# Fitting a minibinder to a Proteus acetyltransferase

The surface this binder covers, on a GNAT family acetyltransferase from Proteus, centers on one exposed helix. The target's opening strand lies beside one end of that helix, while a loop and the last residues of the chain gather near the other. The patch offers greasy side chains, positively charged lysines and backbone groups free to form hydrogen bonds.

Target sequence: MKIRLATLSELHLISQIDTYAQIHSSRIDEIKTWINENSLYLVVVDTVIVAYGVFHYRFFQCGFIELIMVDENYRSQGLATKLITYFKASSKTAKIFTSTNQSNLKMKTILSRSGFVESGCVDNLDEDDTELIYYFNTLNM

Starting minibinder, 67 residues: SRAEEVEAAFDAFLFLAVRYNRRILADPGERSEAIAREFREELRRRAAGSSPEIQELADDIYRQFLR

Computed backbone of the complex, before any changes:
Amino acid sequence: MKIRLATLSELHLISQIDTYAQIHSSRIDEIKTWINENSLYLVVVDTVIVAYGVFHYRFFQCGFIELIMVDENYRSQGLATKLITYFKASSKTAKIFTSTNQSNLKMKTILSRSGFVESGCVDNLDEDDTELIYYFNTLNM
Amino acid sequence: SRAEEVEAAFDAFLFLAVRYNRRILADPGERSEAIAREFREELRRRAAGSSPEIQELADDIYRQFLR
Repeated sequence: MKIRLATLSELHLISQIDTYAQIHSSRIDEIKTWINENSLYLVVVDTVIVAYGVFHYRFFQCGFIELIMVDENYRSQGLATKLITYFKASSKTAKIFTSTNQSNLKMKTILSRSGFVESGCVDNLDEDDTELIYYFNTLNM
Repeated sequence: SRAEEVEAAFDAFLFLAVRYNRRILADPGERSEAIAREFREELRRRAAGSSPEIQELADDIYRQFLR
């Protein structure tokens, strides 16, 4: 198992594991942008891309986990947790933020078990599903 | 199994990287290189006597985090 930055040559493979990209072509453009910005990290098992995570520093200059996408056939194997741990290990900032919808019970559980705490919310992004902001400080671990 | 052992080693080395990154973030500047060197040596010590796969894993983690 290996976690590394993606390259542009991998765009089509990454798009195949992303269920949102299969319906919305705008995600393909986002994936291309994240690769070009060195923000998209792959989880690779035996040469197969099984997950990706997007991590950048454009949230008040702090590390921010924008998205975690796990291939549907590899879910419930702790891959999201491995990506979160990888971002803690590689972050240039002690403060790391992320967000998830209030309805996303699985991600809320993963973030809580990973030592993140709620740090606010943003209404009005999705109808009737508040975006929760989560926070982790590497110095407080 | 061997696959379970490799995955457990991956998780252990990744957590070790978190602890060393915490030390770098707490004391940026002149101590960062010494902390990075210590991480490298600790990875080598933990991988010593392991399977070739676990040794390669330690090398990959080292290259990615503290270049």

The binder's first helix runs along the patch from target K82 to target L139. Its third helix and tail reach target I3, Y86, A89 and S90. Each trial makes one or more swaps in the best design so far and is compared with it. The structures, and every verdict on whether a swap helps, hurts or leaves binding alone, come from computation rather than measurement.

## Trial 1: D11E + L25F + F65I

Binder D11 forms a salt bridge with target K82. Binder L25 nestles among target K92, T93, A94 and T138, and binder F65 rests on target Y86, A89 and S90. The variant is predicted to bind far worse.

E11 keeps the charge but loses the bridge, I65 no longer reaches target S90, and F25 adds target L139. Binder L14, F15 and V18 also shed contacts, suggesting a less snug helix, though no single swap can be blamed.

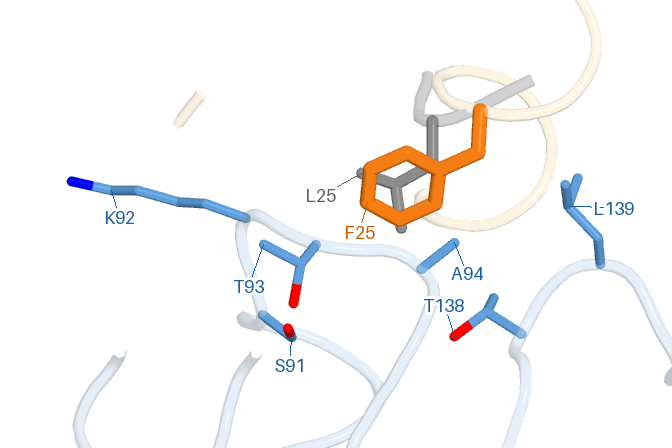
L25F beside target S91 to A94, T138 and L139, with the old side chain gray, the new one orange and target residues blue. Throughout, dashed lines are the polar contacts of just the one model drawn; some don't hold up in repeat predictions, and the text doesn't count them.

## Trial 2: V18A

Binder V18 sits mid-interface, against target T85, K88, A89 and M141. Trimming it to alanine brings a large predicted loss.

A18 reaches only target A89 and M141, and binder L25 loses touch with target A94 and T138. Valine's branched side chain probably fills a hollow and steadies the packing farther along the helix.

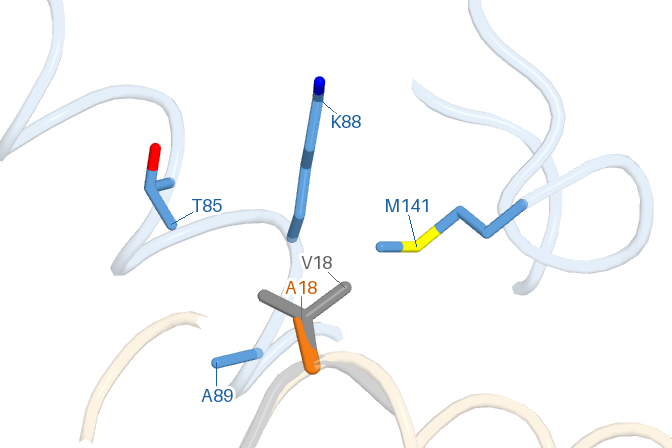
V18A among target T85, K88, A89 and M141.

## Trial 3: F15W + R22E + Q64H

Binder F15 leans on target M141. Binder R22 lies across target T138, L139 and M141, hydrogen bonding to the backbone there, while binder Q64 bonds to the backbone of target I3. Together, the swaps make predicted binding much worse.

The variant cannot be placed reliably, so its contacts are unknown. Glutamate cannot donate hydrogen bonds as arginine does, but the other swaps could matter as much.

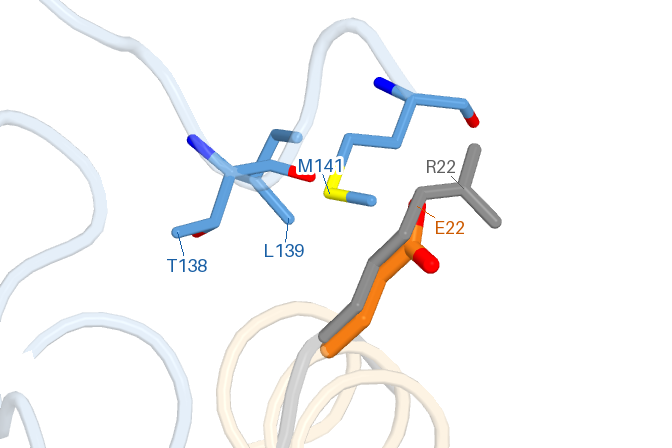
R22E near target T138, L139 and M141.

## Trial 4: D11T + L25H + D60E

Binder D11 pairs with target K82, binder L25 covers the target loop around T93, and binder D60, on the third helix, grazes target K2. The result is a steep predicted loss.

No dependable binding arrangement emerges. Removing a salt-bridging charge while making a greasy contact more polar may weaken both ends of the first helix's grip.

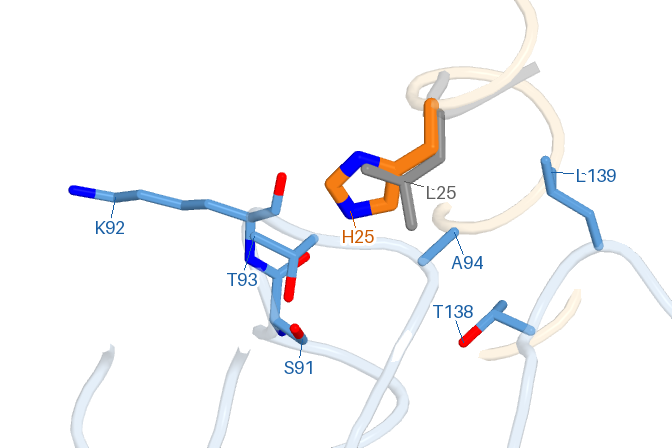
L25H overlaid on the earlier design's pose, with target S91 to A94, T138 and L139.

## Trial 5: Y62A

Binder Y62, on the third helix, has no lasting contact with the target. With alanine there, the design is predicted to bind better and becomes the best design so far.

A62 makes no steady contact either. Nearby, binder Q64 gains a hydrogen bond to target Y86, while binder L14 loses its contact with target K82. The effect looks indirect: removing a bulky ring may let the third helix settle differently.

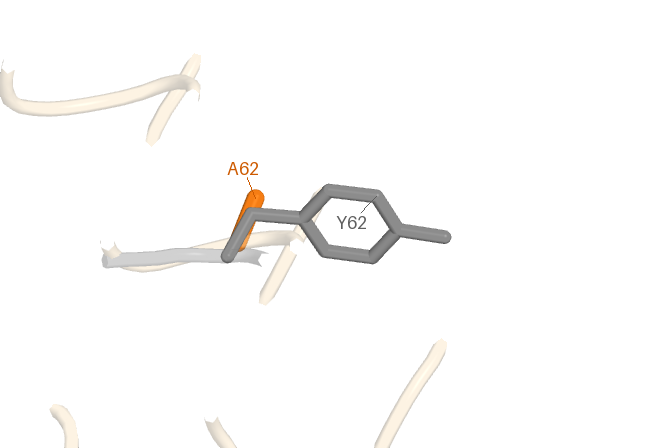
Y62A, with no target residue close enough to draw.

## Trial 6: R22A + D60E + F65H

In the design carrying Y62A, binder R22 covers target T138, L139 and M141, binder D60 brushes target K2, and binder F65 sits on target Y86, A89 and S90. Predicted binding stays about level, and the swaps are not kept.

A22 retains only target T138, and the bond from binder Q64 to target Y86 disappears. However, E60 forms a salt bridge with target K2, and H65 hydrogen bonds to target S90. New polar contacts may offset the lost ones.

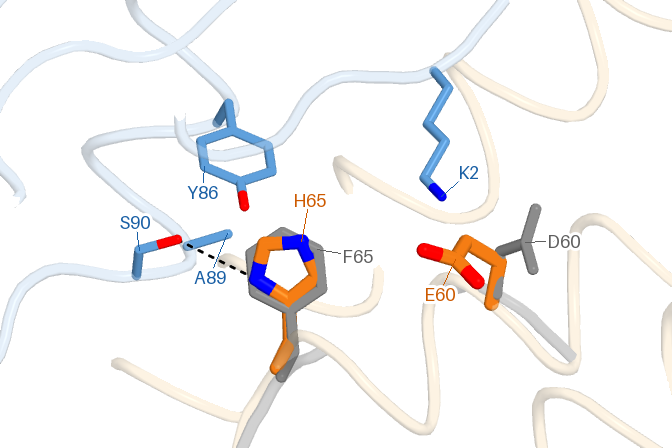
F65H and D60E with target K2, Y86, A89 and S90.

## Trial 7: R19L + D27T + F65H

Binder R19 only skims target M141, binder D27 lies in a loop with no steady target partner, and binder F65 rests on the target's central helix. There is no clear predicted gain or loss, so the best design so far stands.

L19 and T27 remain peripheral. H65 again touches target Y86 and A89 and bonds to target S90, suggesting that another flat ring can stand in for phenylalanine.

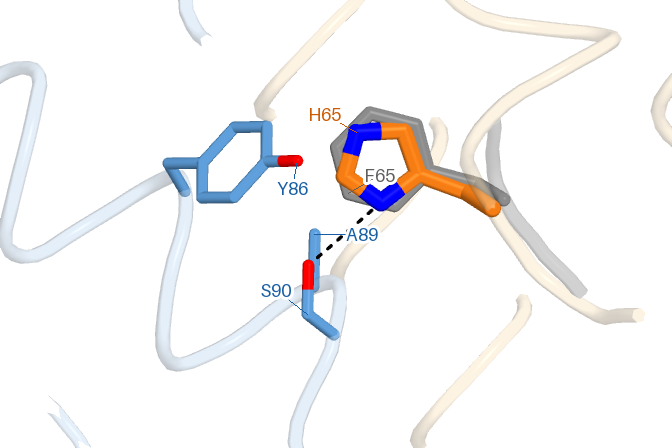
F65H against target Y86, A89 and S90.

## Trial 8: D60E

This swap lengthens binder D60, at the fringe of target K2, by one carbon. The variant is predicted to bind about as well as before and is set aside.

E60 makes no steady target contact here. The salt bridge of trial 6 apparently depends on context, as is plausible for two long, flexible side chains.

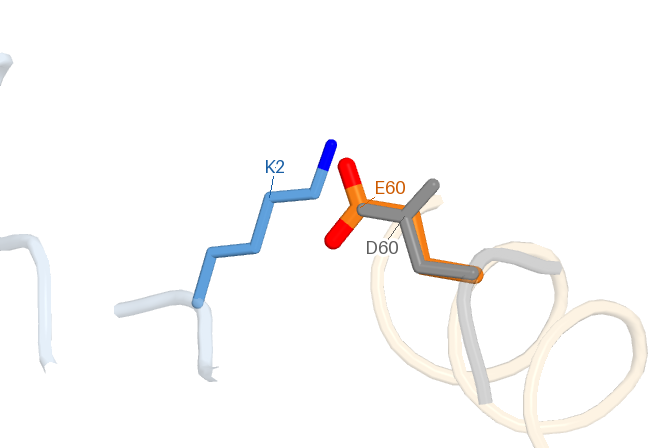
D60E near target K2.

## Trial 9: N21Y + L25E + L57I

Binder N21 hydrogen bonds to the backbone of target K88, A89 and S91, where the central helix ends. Binder L25 covers the adjoining loop, and binder L57 grazes target M1. A large predicted loss follows, with no trustworthy model of the complex.

Tyrosine probably cannot reproduce the bonds of asparagine's compact amide, and glutamate puts a charge where leucine was packed. Either could be responsible, and L57I cannot be ruled out.

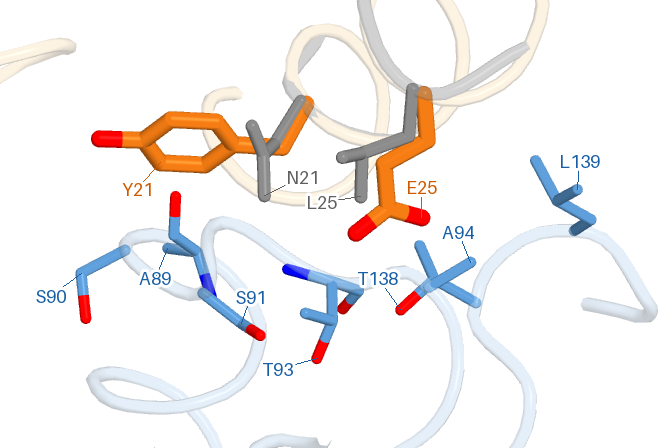
L25E and N21Y overlaid on the earlier design's pose, near target A89, S90, S91, T93, A94 and T138.

## Trial 10: R19L

Binder R19 lies at the rim of the interface, just brushing target M141. Leucine leaves predicted binding essentially unchanged and is not adopted.

L19 touches just as lightly, while binder R22 shifts its backbone hydrogen bond from target L139 to M141. The charge at position 19 seems to matter little.

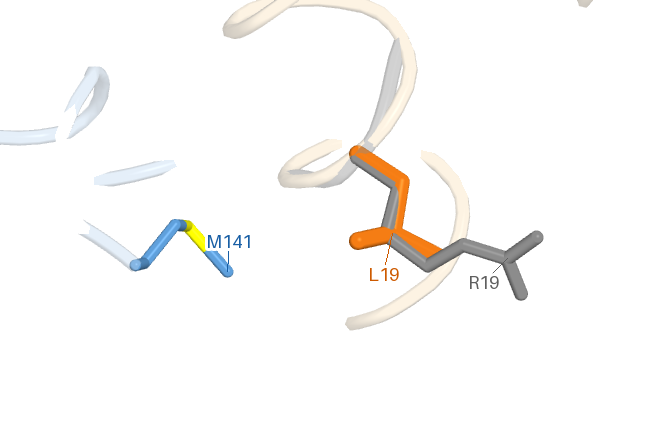
R19L beside target M141.

## Trial 11: A17E + L25H + L57W

Binder A17 and L57 lightly touch target A89 and M1, respectively, while binder L25 presses on the target loop. This combination is predicted to bind far worse.

Its position on the target is uncertain. Both variants containing L25H have fared badly, but the added bulk at 17 and 57, or the new charge at 17, could also explain this one.

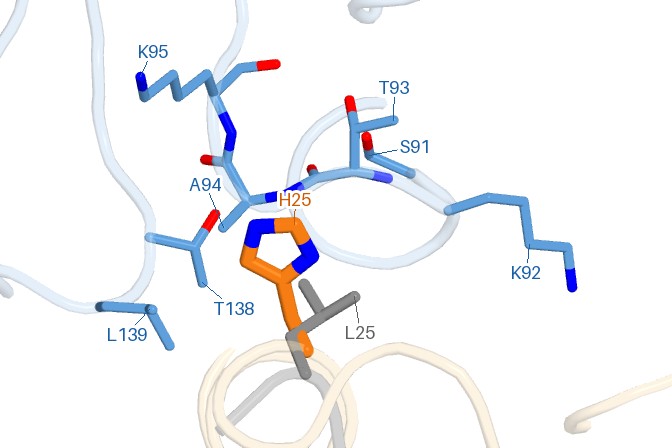
L25H overlaid on the earlier design's pose, with target S91 to K95, T138 and L139.

## Trial 12: R19L + D60E + L66F

All three binder residues make glancing contacts: R19 with target M141, D60 with target K2, and L66, in the tail, with target A89. The trio delivers a predicted gain and joins Y62A in the best design so far.

E60 now lies against target K2 and forms a salt bridge. L19 and F66 stay marginal, and binder Q64 loses its bond to target Y86. Since R19L and D60E were each neutral alone, the gain presumably involves L66F or cooperation among the swaps. The contacts do not settle which.

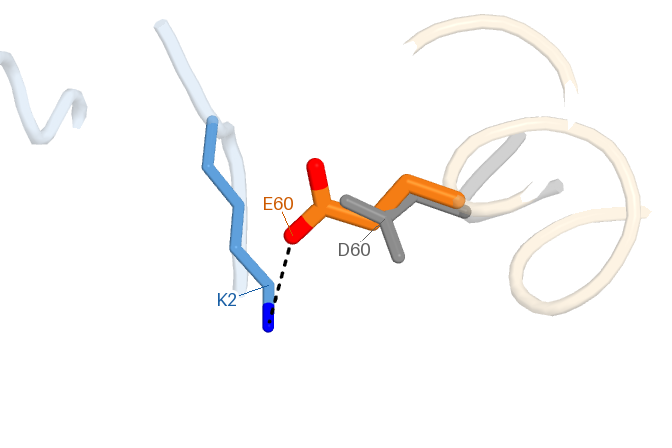
D60E with target K2.

## Trial 13: L14Y + N21L + A26Y

Binder L14 rests on target T85, binder N21 bonds to the backbone at the end of the target helix, and binder A26 skims target L139. Predicted binding is much worse, and no reliable docked structure results.

Leucine's side chain cannot make asparagine's hydrogen bonds, and the tyrosines may crowd the interface. Their separate effects are unknown.

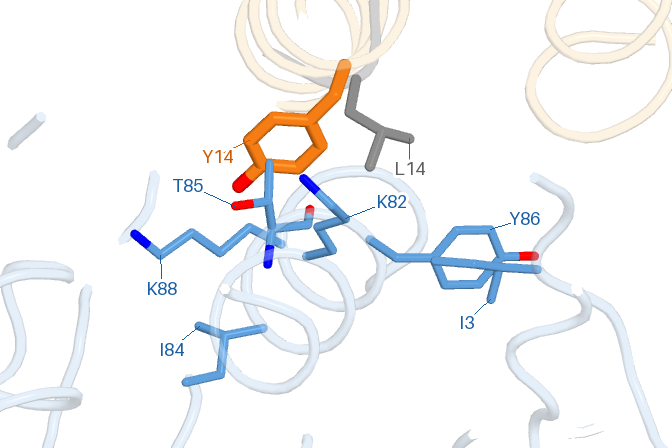
L14Y overlaid on the earlier design's pose, near target I3, K82, T85 and Y86.

## Trial 14: A17S

Binder A17 makes only faint contact with target A89, and serine adds just a hydroxyl group. The predicted loss is large.

S17 instead grazes target L105, outside the original patch, and binder F65 loses target Y86, A89 and S90. The binder appears to have shifted. Serine is more polar and less favorable in helices than alanine, which might disturb the fit, though the contacts do not reveal the cause.

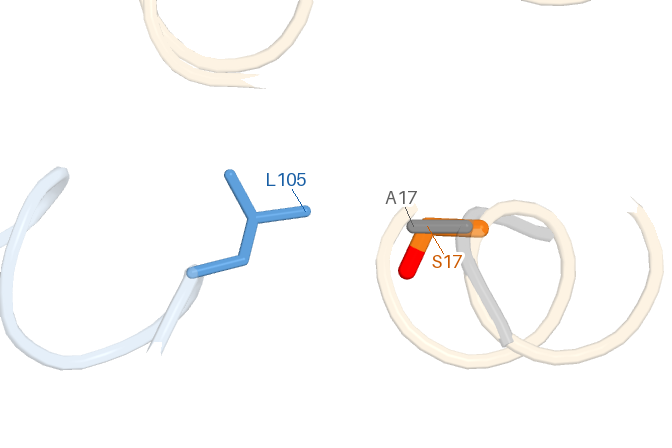
A17S near target L105, with the old binder overlaid on the new pose.

## Trial 15: D11E + L14N + L19Y

Binder D11 bridges to target K82, binder L14 meets target T85, and binder L19 brushes target M141. The variant is predicted to bind far worse and has no clear placement.

Asparagine at 14 removes greasy surface from the binding face, and glutamate at 11 lacked the salt bridge in trial 1. Both are plausible causes, but neither is isolated.

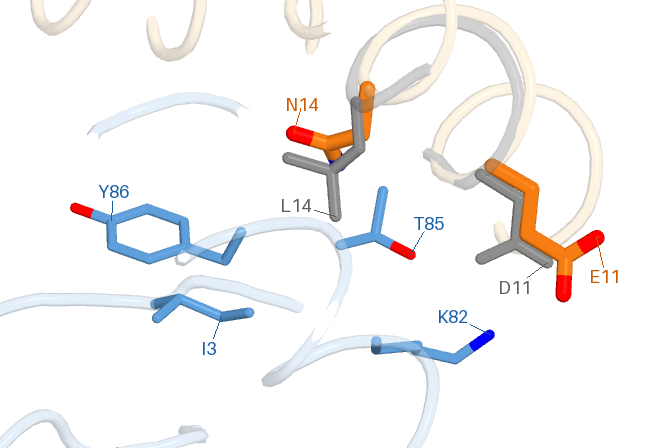
L14N and D11E overlaid on the earlier design's pose, with target I3, K82, T85 and Y86.

## Trial 16: F15E

Binder F15 lays its ring against target M141. Replacing it with a charged side chain makes little predicted difference, and phenylalanine stays.

E15 rests on target T85 instead. This position is probably exposed enough for the charge to remain in water.

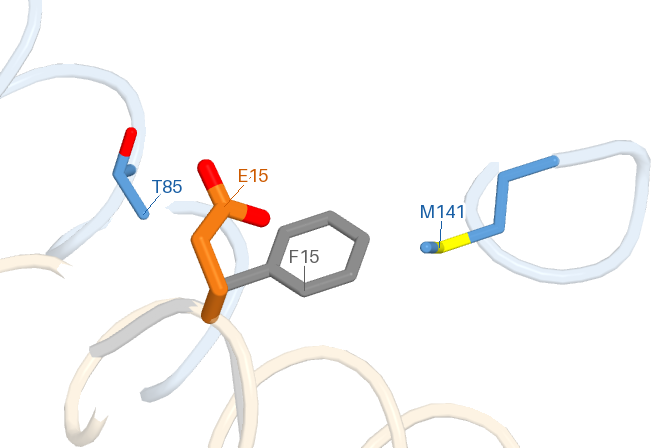
F15E with target T85 and M141.

## Trial 17: A17W

Binder A17, just within reach of target A89, takes the largest side chain. The outcome is a heavy predicted loss, without a credible bound structure.

Tryptophan probably collides with the target helix. Size alone would hardly explain the serine result, so this position seems to favor something both small and nonpolar.

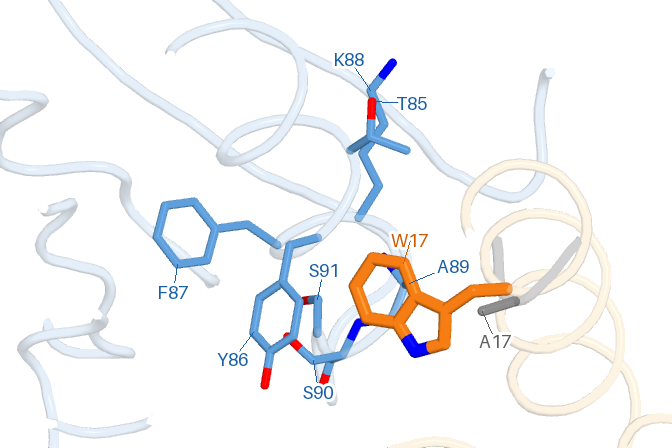
A17W overlaid on the earlier design's pose, with target T85 through S91.

## Trial 18: F15A

This swap removes the ring through which binder F15 meets target M141. Predicted binding holds roughly steady, and the swap is not carried forward.

A15 only grazes target T85. Together with F15E, this suggests that the ring contributes little, even though it visibly touches the target.

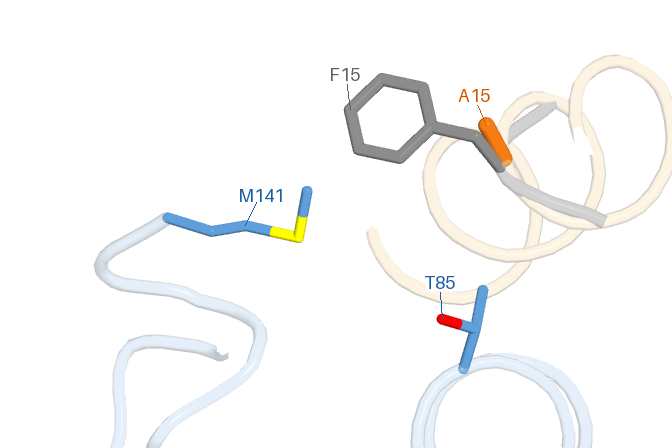
F15A with target T85 and M141.

## The best design and what the target favors

The overall best design carries R19L + D60E + Y62A + L66F. It is predicted to bind far better than the start, with a confidently modelled interface.

Final sequence: SRAEEVEAAFDAFLFLAVLYNRRILADPGERSEAIAREFREELRRRAAGSSPEIQELADEIARQFFR

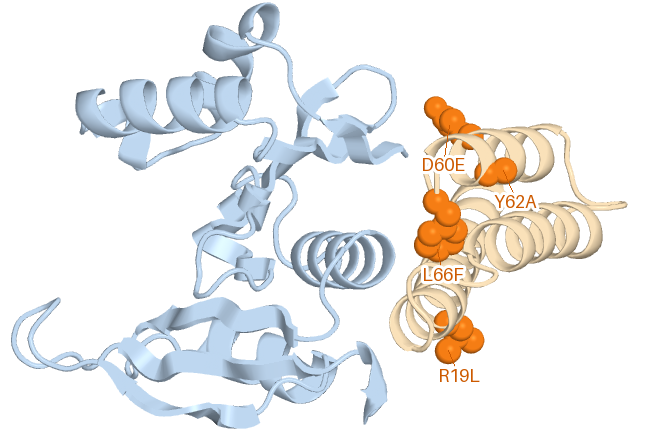
The final complex, with the target pale blue, the binder pale orange and side chains that differ from the start as orange spheres.

The predictions favor preserving the binding face of the first helix. The clearest evidence, from single swaps, supports valine at binder position 18, against target T85, K88, A89 and M141, and a small, nonpolar alanine at 17. Evidence from combined swaps is less specific. It points to aspartate at 11 for target K82, leucine at 14 for target T85, asparagine at 21 for the exposed target backbone, and leucine at 25 for the adjoining loop. Binder E7 and F10 also contact target K82, but were never varied.

At the binder's other end, the favored design has glutamine at 64 bonding to the backbone of target I3, and a ring at 65 against target Y86 and A89. The predicted gains come from outside the core contacts: alanine at 62, then leucine at 19, glutamate at 60 and phenylalanine at 66 as a group. Binder position 15 tolerates alanine or glutamate, and arginine at 22 is dispensable in at least one combination.

The predictions argue against shrinking binder V18 to alanine or adding bulk or polarity at 17. More tentatively, they disfavor replacing binder D11 or N21, or putting polar or aromatic side chains at 14 and 25.